Editing an antibody Fv against the protein O27280

The target is the protein with UniProt accession O27280: MDSMNVPEVLEIKRIVEESESVKTFIFSWDFRREVRPGQFVMVWDFRDEKPMSVSLIDPVRSEIGISIRRVGEFTDRVHGLSEGDLLGIRGPYGRGFELMGRDILLVGGGIGMAPLAALADEATARGMRVDALVAARTADELLFLDRLEAAGVNISTCTDDGSCGFKGFAHERLLTLEENHDMAAVCGPEPMMFQVMRILDERDVPAQLSLERYMKCAVGICGQCCLDDTGFRVCAEGPVFWSQELSRVREFGRYRRDPAGRRVPW

The starting Fv, with each chain numbered sequentially: VH: QVQLQQSGPGLVKPSQTLSLTCAISGDSVSSDSAAWNWIRQSPSRGLEWLGRTYYTSKWYNEYAVSVKSRITINPDTSKNQFSLQLNSVTPEDTAVYYCAREYKRDYYGMDVWGQGTLVTVSS VL: QSVLTQPPSASGTPGQRVTISCSGSSSNIGSYYVYWYQQLPGTAPKLLIYGNDRRPSGVPDRFSGSKSGTSASLAITGLQAEDEADYYCQSYDNSLSGYVFGGGTKLTVL

Here is the predicted structure of the unmutated complex.
């Protein structure tokens, strides 16, 4: 192992309120270390440490952004912070998305749009055509729409309740969209990703999907992030996997494991 | 367009201090988008990074471990230049010395180099 | 002895494609951006490739960079006589806390 990974204590430079439940925390960052869309960092609030995807990669301003949805005690504490407050950051870790071809489809559900927003910025900067399907339960939870529009991304929306765009699930909307993409990138609730992957596989669209698992070490040592059947470690061999890699994993989309190793249905 | 002009003596006796200056035109030594580097090149060791200085909210220095005990890099905002001092030199410090601007935005790298100064360490 | 390993020489004829490799480790190329510099005889190095695979303005598109794992590569297509130079890769090394260079590759155009 070439390095000891310890958190660097960083000042919160800026906070963007993305929705009532989602904030983006922006830090100054030394871009000598490569940061790829789809990689994650471990965020430390001096009590607990949780993995969070990088949602903004801005080398011009020397900034990274990390989008956090308020879902529990750790994220409630982090959402209570202000600009100038401190957080520990270690990473980045994991395999990011790979870009190919000229036309990319992004399919994001909820907070899963965070790493896809970073990917959209990179794809547009490389001159690719970017289509995004942005999904949420309701219109107020659709993330990054203004940012994606400003980047020149072609946006389709869907909401479970029909308050914005297509009424229904992401995979249902996907069936009504054009089939002419060179690749796709998918991130969101695992049941959504499973359904989207099946459609993309039938269309012969190469797809990369970003998974979430429980993490402790983030460098592949403890085994807490392992997938059944293959032994892939989400923190080391993922979090981004090709659909072909996931097709061999029976657990994907069907169940998950808690920190004690017990199967838990989605 | 940014240009770097080096100056300083080309001959230094062993145990003395090597001292070089790099004058900057077309940019500011205190630019928050840049870091100011010294690199040397010899036939036996090739290109070797020595250190850099840069300003954000204050001045920072980073030095290569191999020379950290002997090196100082100083900015001079009034003259818009930065200097290298390498103490206690030996013949192994004989090299062509370069200054270089590192443009930090978009991880652009060392995009402007000085002309180089051959420094010989000899009795 | 360079932290980054390059072949000491490469050669090609005008119009051909040549590649120059740069091998490192997880403490440098595996985690940090790769840069390439061209050095013509008697001159300072010139930035050729930054950020693994991007070209500065003014660098011809026949120069390209790539990175896979802990290795990087510089490719030159449509080789020209003026491409005869020394080529250096560069990265940051976390274990050394500093920038590191390859040993250089002397490209000869035959």
């Amino acid at each position: 192992m070439d390095s000891m990974n310890v958190p660097e204590v960083l000042e919160i430079k800026r906070i963007v309120e993305e929705s009532e439940s989602v904030k983006t925390f922006i830090f100054s960052w030394d871009f000598r270390r490569e940061v790829r869309p789809g990689q994650f960092v471990m965020v430390w609030d001096f009590r607990d440490e949780k993995p969070m995807s990088v949602s903004l990669i801005d080398p011009v301003r020397s900034e990274i952004g990390i989008s956090i949805r308020r879902v529990g005690e750790f994220t409630d504490r982090v959402h209570g912070l202000s600009e100038g407050d401190l957080l520990g950051i270690r990473g980045p870790y994991g395999r990011g998305f790979e870009l190919m071809g000229r036309d990319i489809l992004l399919v994001g559900g909820g907070i899963g749009m965070a790493p896809l927003a970073a990917l959209a910025d990179e794809a547009t900067a490389r001159g690719m055509r970017v289509d995004a399907l942005v999904a949420a339960r309701t219109a107020d939870e659709l993330l990054f729409l203004d940012r994606l529009e400003a980047a020149g991304v072609n946006i389709s929306t869907c909401t479970d309740d029909g308050s914005c765009g297509f009424k229904g699930f992401a995979h249902e909307r996907l069936l009504t969209l054009e089939e002419n993409h060179d690749m796709a990138a998918v991130c969101g609730p695992e049941p959504m990703m499973f359904q989207v992957m099946r459609i993309l596989d039938e269309r012969d669209v190469p797809a990369q999907l970003s998974l979430e698992r429980y993490m402790k070490c983030a460098v592949g040592i403890c085994g807490q992030c392992c997938l059944d059947d293959t032994g892939f470690r989400v923190c080391a061999e993922g979090p981004v996997f090709w659909s072909q890699e996931l097709s061999r994993v029976r657990e994907f989309g069907r169940y998950r494991r808690d920190p004690a190793g017990r199967r838990v249905p989605w | 367009q940014v240009q770097l002009q080096q100056s300083g003596p080309g001959l230094v006796k062993p145990s003395q201090t090597l001292s070089l200056t790099c004058a900057i035109s077309g940019d500011s030594v205190s630019s928050d988008s840049a870091a100011w580097n010294w690199i040397r090149q010899s036939p036996s060791r090739g290109l070797e990074w020595l250190g850099r200085t840069y300003y954000t909210s204050k001045w920072y220095n980073e030095y290569a471990v191999s020379v950290k005990s002997r090196i100082t890099i100083n900015p001079d905002t009034s003259k818009n230049q930065f200097s290298l001092q390498l103490n206690s030199v030996t013949p192994e410090d004989t090299a062509v010395y370069y200054c270089a601007r590192e443009y930090k935005r978009d991880y652009y790298g060392m995009d402007v180099w000085g002309q180089g100064t051959l420094v010989t360490v000899s009795s | 002895q360079s932290v980054l390993t390059q072949p000491p020489s490469a050669s090609g004829t005008p119009g051909q494609r040549v590649t120059i490799s740069c091998s490192g480790s997880s403490s440098n190329i595996g985690s940090y951006y790769v840069y390439w510099y061209q050095q013509l005889p008697g001159t300072a190095p010139k930035l050729l490739i930054y950020g693994n695979d991007r070209r500065p303005s003014g660098v011809p598109d026949r120069f390209s960079g790539s990175k896979s794992g802990t290795s990087a590569s510089l490719a030159i297509t449509g080789l020209q006589a003026e491409d005869e130079a020394d080529y250096y890769c560069q990265s940051y090394d976390n274990s050394l806390s500093g920038y590191v260079f390859g040993g250089g590759t002397k490209l000869t155009v035959l």

Every structure described here is a computed model, and every outcome is a prediction drawn from those models rather than a measurement.

Step 1 makes heavy-chain A35->Y and K104->P, and the design comes out far behind in the prediction. Position 35, in CDR-H1, has no steady target contact with either side chain, while position 104, in CDR-H3, only grazes target P59 before and after. The contacts do not explain the loss, though a bulky tyrosine may fit poorly within the antibody. The start remains the parent sequence, on which the next edits are made.

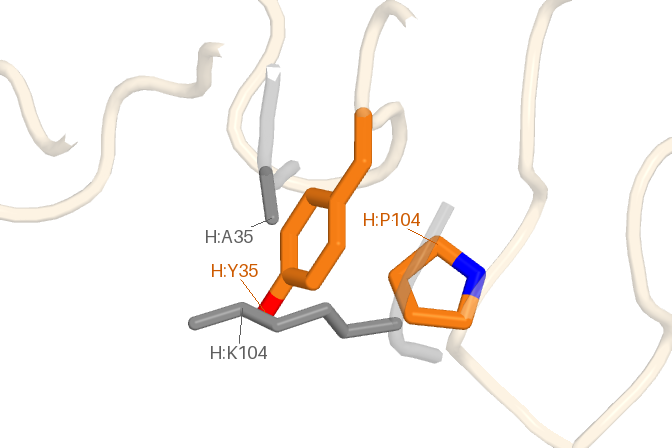
Heavy-chain K104->P and A35->Y, with old side chains in gray and new ones in orange; target residues, blue when shown, are too distant to appear. Here and below, any dashes link polar atoms that lie close in one sampled model; the text goes by what most predictions agree on, which may be fewer bonds.

Step 2 combines heavy-chain N61->Y and K104->T with light-chain Y35->W, and by the model it is less likely to bind. The tryptophan in CDR-L1 reaches target R32, which the tyrosine did not steadily touch. Heavy-chain position 61, in CDR-H2, stays out of contact, and T104 brushes target P59 as the lysine did. Nothing here accounts for the decline, and the edits are dropped.

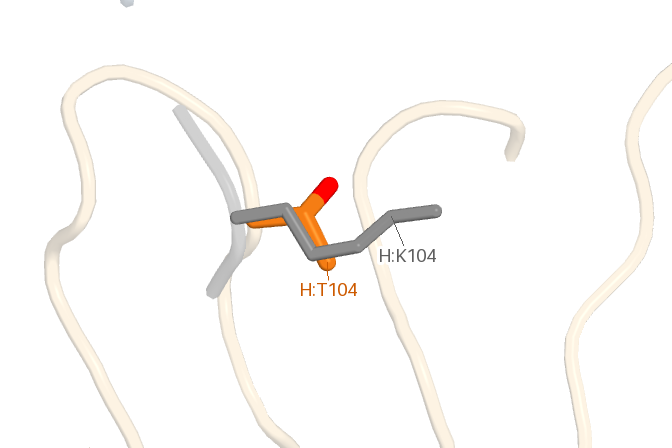
Heavy-chain K104->T, with no target residue near enough to draw.

Step 3 pairs heavy-chain K104->P with D106->T and comes out ahead in the prediction. Where D106 only skimmed target P59 and V60, T106 rests against target F31 and hydrogen-bonds to its backbone. Threonine, with a methyl group and a hydroxyl, is equipped for both roles. Meanwhile P104 has no steady contact, and heavy-chain R105 leaves target V60. The proline may be reshaping CDR-H3, but neither edit can be credited alone. Both enter the parent sequence.

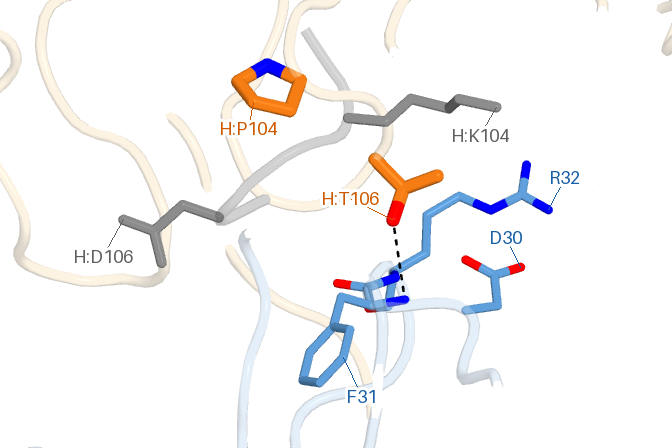
Heavy-chain D106->T and K104->P near target D30, F31 and R32, with the old binder laid onto the new pose.

In step 4, heavy-chain T106->D and light-chain G51->S leave the prediction about level. The restored aspartate gives up the hydrogen bond to target F31, but lies against F31 and R32, forming a salt bridge and a backbone hydrogen bond with the arginine. It also sits near the like charge of target D30, which may offset those gains. Light-chain position 51 has no steady contact either way. The parent sequence stands.

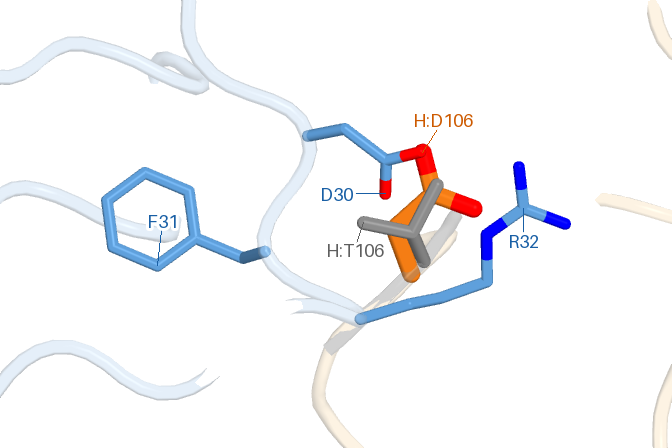
Heavy-chain T106->D beside target D30, F31 and R32.

Step 5 makes heavy-chain P104->H and T106->D, and the model finds binding slightly more likely. The histidine settles against target V60, where the proline had no steady partner. D106 again trades the hydrogen bond to target F31 for a salt bridge with R32, close to D30. This becomes the parent sequence. It differs from the start only by heavy-chain K104->H, so the predicted gain so far traces to that position, perhaps through how it positions D106.

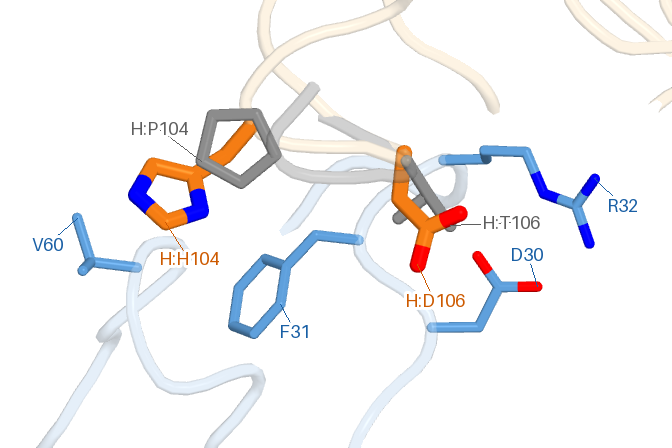
Heavy-chain T106->D and P104->H with target D30, F31, R32 and V60.

With heavy-chain H104->P and R105->S, step 6 comes out neither ahead nor behind. The proline keeps only a faint touch on target V60, while the serine hydrogen-bonds to the backbone of target P59, replacing an arginine that had no steady contact. Heavy-chain Y108 picks up target V60, and heavy-chain D106 slips off target F31. Gains and losses appear to cancel, and neither edit is kept.

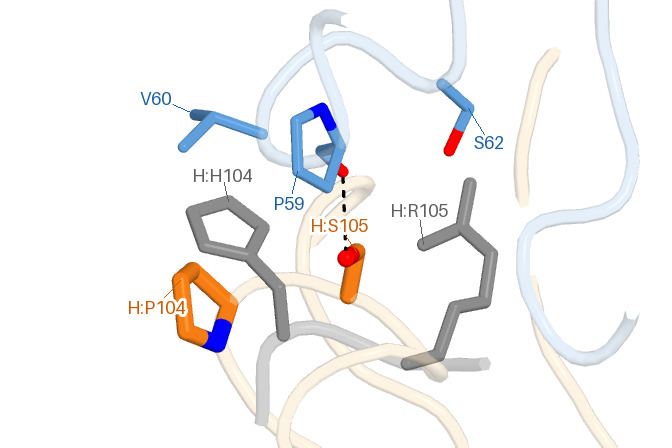
Heavy-chain R105->S and H104->P with target P59, V60 and S62.

Step 7 joins heavy-chain H104->P to light-chain Q90->L and falls behind in the prediction. Here the proline lies against target V60 as the histidine did, and light-chain position 90, in CDR-L3, has no steady contact in either form. The interface offers no explanation. Since the proline was tolerated in step 6, suspicion falls on the leucine, which might remove polar interactions within the antibody. The parent sequence is unchanged.

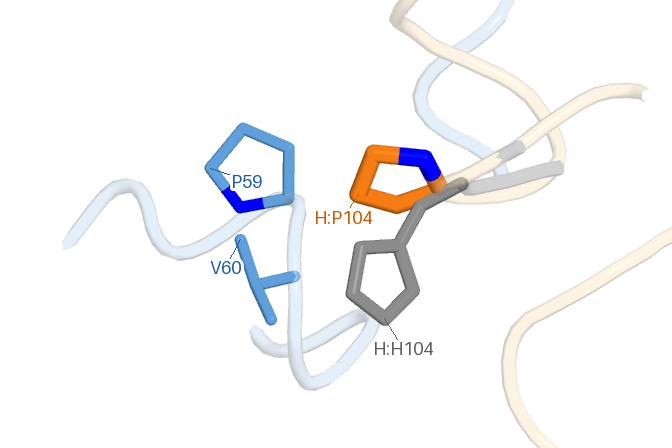
Heavy-chain H104->P beside target P59 and V60.

Step 8 makes heavy-chain H104->P and light-chain Y99->E, and the design is far less likely to bind, by the model. In the parent sequence, H104 touches target V60 and Y99 lies against target R32. After the edits the model cannot place the binder reliably, so no new contacts can be read. Glutamate might seem a natural partner for arginine, but a plausible inference is that R32 needs the aromatic face here. That edit is not isolated, however, and both are discarded.

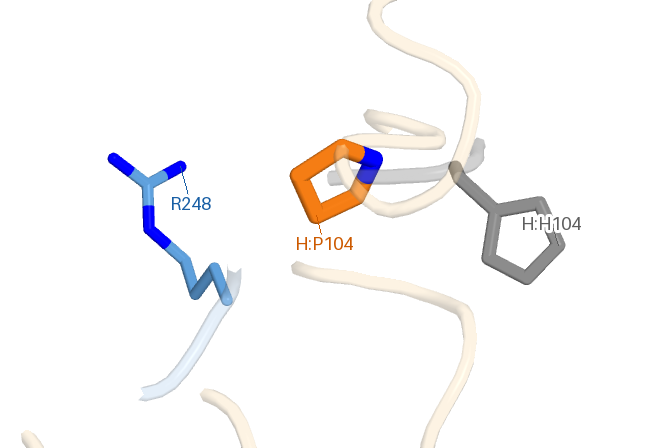
Heavy-chain H104->P with target R248, the old binder laid onto the new pose.

Step 9 tries light-chain S31->D alone, and the prediction barely moves. The hydrogen bond to target E34 survives, as it runs from backbone to backbone. The aspartate adds contact with target M4 but approaches the negative charge of target D2, and light-chain R54 no longer leans on target R126. The trade seems even, and the edit is not kept.

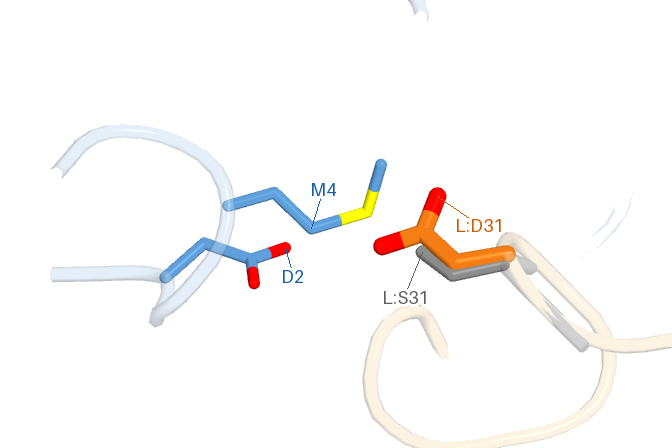
Light-chain S31->D near target D2 and M4.

Step 10 brings together heavy-chain N61->Y and Y103->F and light-chain Y35->W, and is modelled as about equally likely to bind. W35 again meets target R32, while neither heavy-chain position engages the target. Light-chain Y32 and N94 gain contact with target M4, and light-chain R54 loses its packing against target R126. The parent sequence stays. Since N61->Y and Y35->W are tolerated here, K104->T becomes the likelier cause of the loss in step 2, although the backgrounds differ.

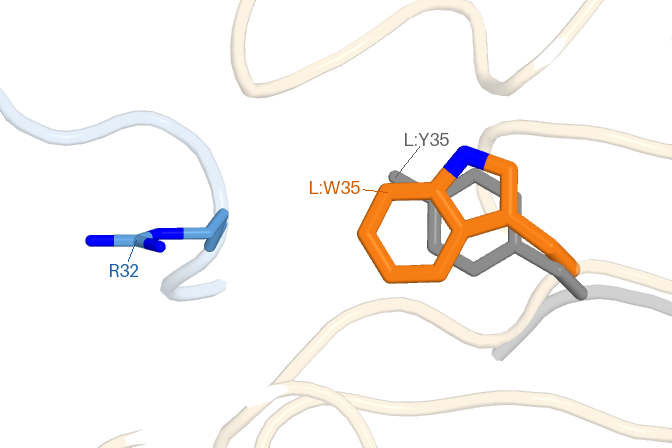
Light-chain Y35->W beside target R32.

Step 11 makes heavy-chain Y103->F and H104->P with light-chain S31->D and Y35->W, and comes out slightly ahead in the prediction. W35 lies against target R32, and light-chain Y33 now does too. D31 preserves the backbone bond to target E34. Neither F103 nor P104 holds a steady contact, but heavy-chain Y108 takes up target V60 as position 104 releases it. Aromatic rings suit arginine's flat, positively charged end, so a fuller enclosure of R32 may help, though no single edit can claim the gain. All four pass into the parent sequence.

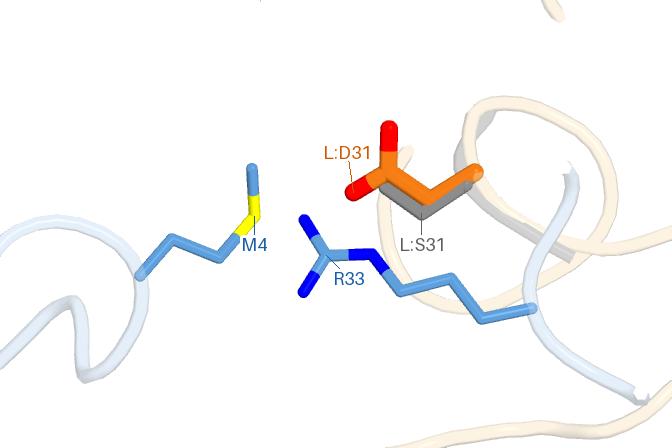
Light-chain S31->D with target M4 and R33.

Step 12 tests heavy-chain N61->Y by itself, and the prediction is essentially unchanged. Neither asparagine nor tyrosine makes steady contact with the target, which fits a tolerant position outside the interface. The parent sequence keeps its asparagine.

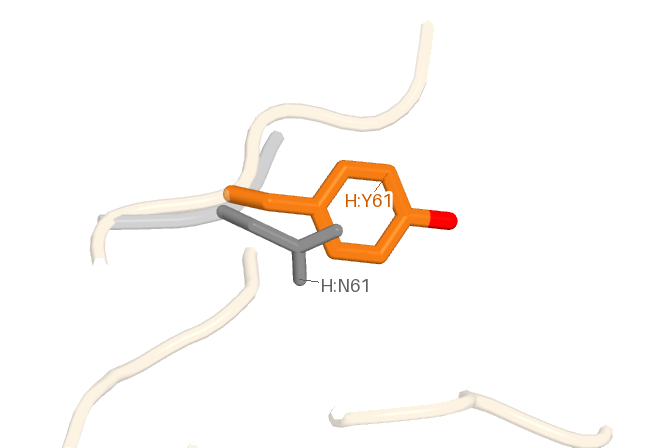
Heavy-chain N61->Y, with no target residue close enough to show.

In step 13, heavy-chain R52->S and light-chain R54->W come out roughly even with the parent sequence. The serine removes a positive charge near target R32. The tryptophan removes another near target R126 and rests on A125 and R126, but forfeits the arginine's hydrogen bond to the A125 backbone. Elsewhere, heavy-chain Y107 gains target F31 and heavy-chain Y108 loses target V60, while target D2 hydrogen-bonds to light-chain N94 and nears the like charge of light-chain D31. Any relief of repulsion brings no net predicted benefit, and the edits are set aside.

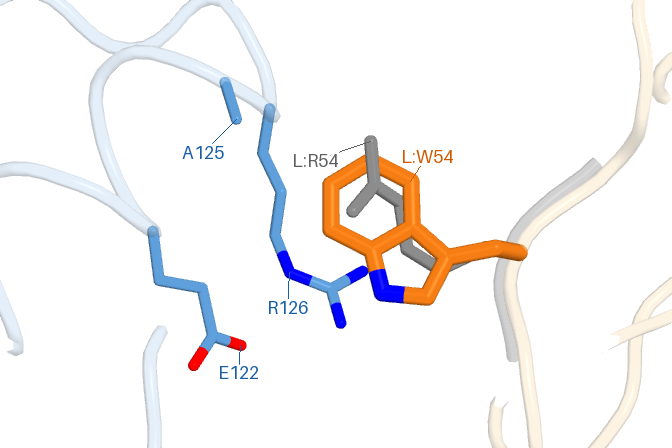
Light-chain R54->W with target E122, A125 and R126.

Step 14 makes heavy-chain R52->D and Y108->F, and binding is about as likely as before, by the model. The aspartate ends the like-charge pairing with target R32 but forms no salt bridge in its place. F108 covers target P59 and V60 as the tyrosine did, suggesting that the hydroxyl is dispensable, and heavy-chain Y107 gains target F31. Neither edit is carried forward.

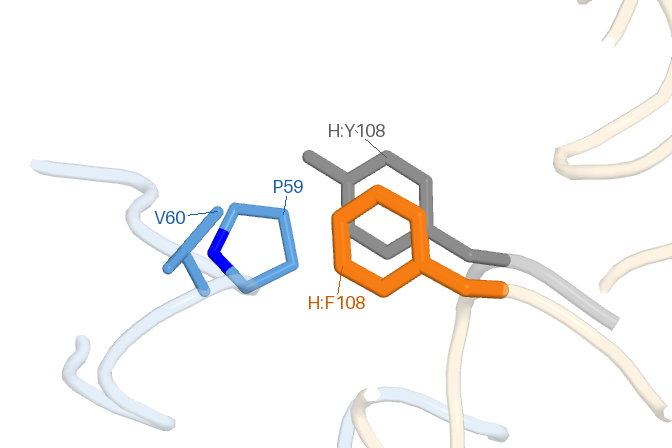
Heavy-chain Y108->F beside target P59 and V60.

The best design overall is the one from step 11, which differs from the start by heavy-chain Y103->F and K104->P and light-chain S31->D and Y35->W. It comes out far ahead of the start in the prediction, with a confidently modelled interface.

Its sequence is: VH: QVQLQQSGPGLVKPSQTLSLTCAISGDSVSSDSAAWNWIRQSPSRGLEWLGRTYYTSKWYNEYAVSVKSRITINPDTSKNQFSLQLNSVTPEDTAVYYCAREFPRDYYGMDVWGQGTLVTVSS VL: QSVLTQPPSASGTPGQRVTISCSGSSSNIGDYYVWWYQQLPGTAPKLLIYGNDRRPSGVPDRFSGSKSGTSASLAITGLQAEDEADYYCQSYDNSLSGYVFGGGTKLTVL

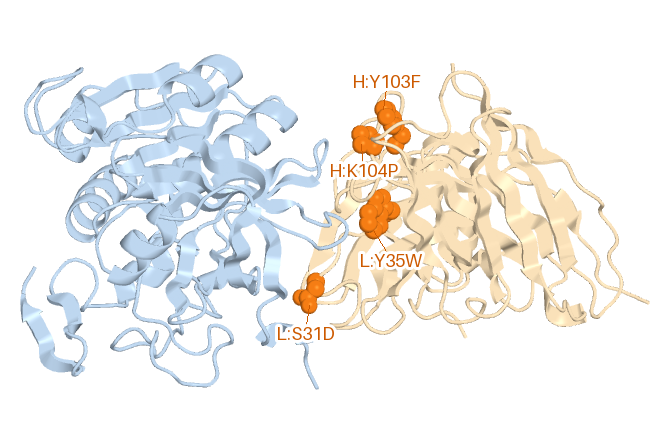
The whole final complex, with the target in pale blue, the binder in pale orange and the side chains that differ from the start as orange spheres.

The predictions favor a binder that surrounds target R32 with aromatic rings and acids. Light-chain Y32, Y33, W35, Y92 and Y99 supply the rings, and heavy-chain E62 and D106 the salt bridges, although threonine also serves at 106 through target F31. Target E34 is met by the backbone of light-chain position 31, polar N52 and positive K67, while target R126 pairs with acidic light-chain D53. Nonpolar target P59 and V60 take the rings of heavy-chain Y107 and Y108. Many of these positions were never edited, so their importance is inferred from contacts alone.

At heavy-chain position 104, the favored designs carry histidine or proline in place of lysine, possibly for reasons of loop shape. The predictions caution against heavy-chain A35->Y and K104->T and light-chain Q90->L and Y99->E, though each was tried only alongside other edits. They show no clear reward for removing the like charges near target R32 and R126, and favor keeping the aromatic pocket around R32 intact.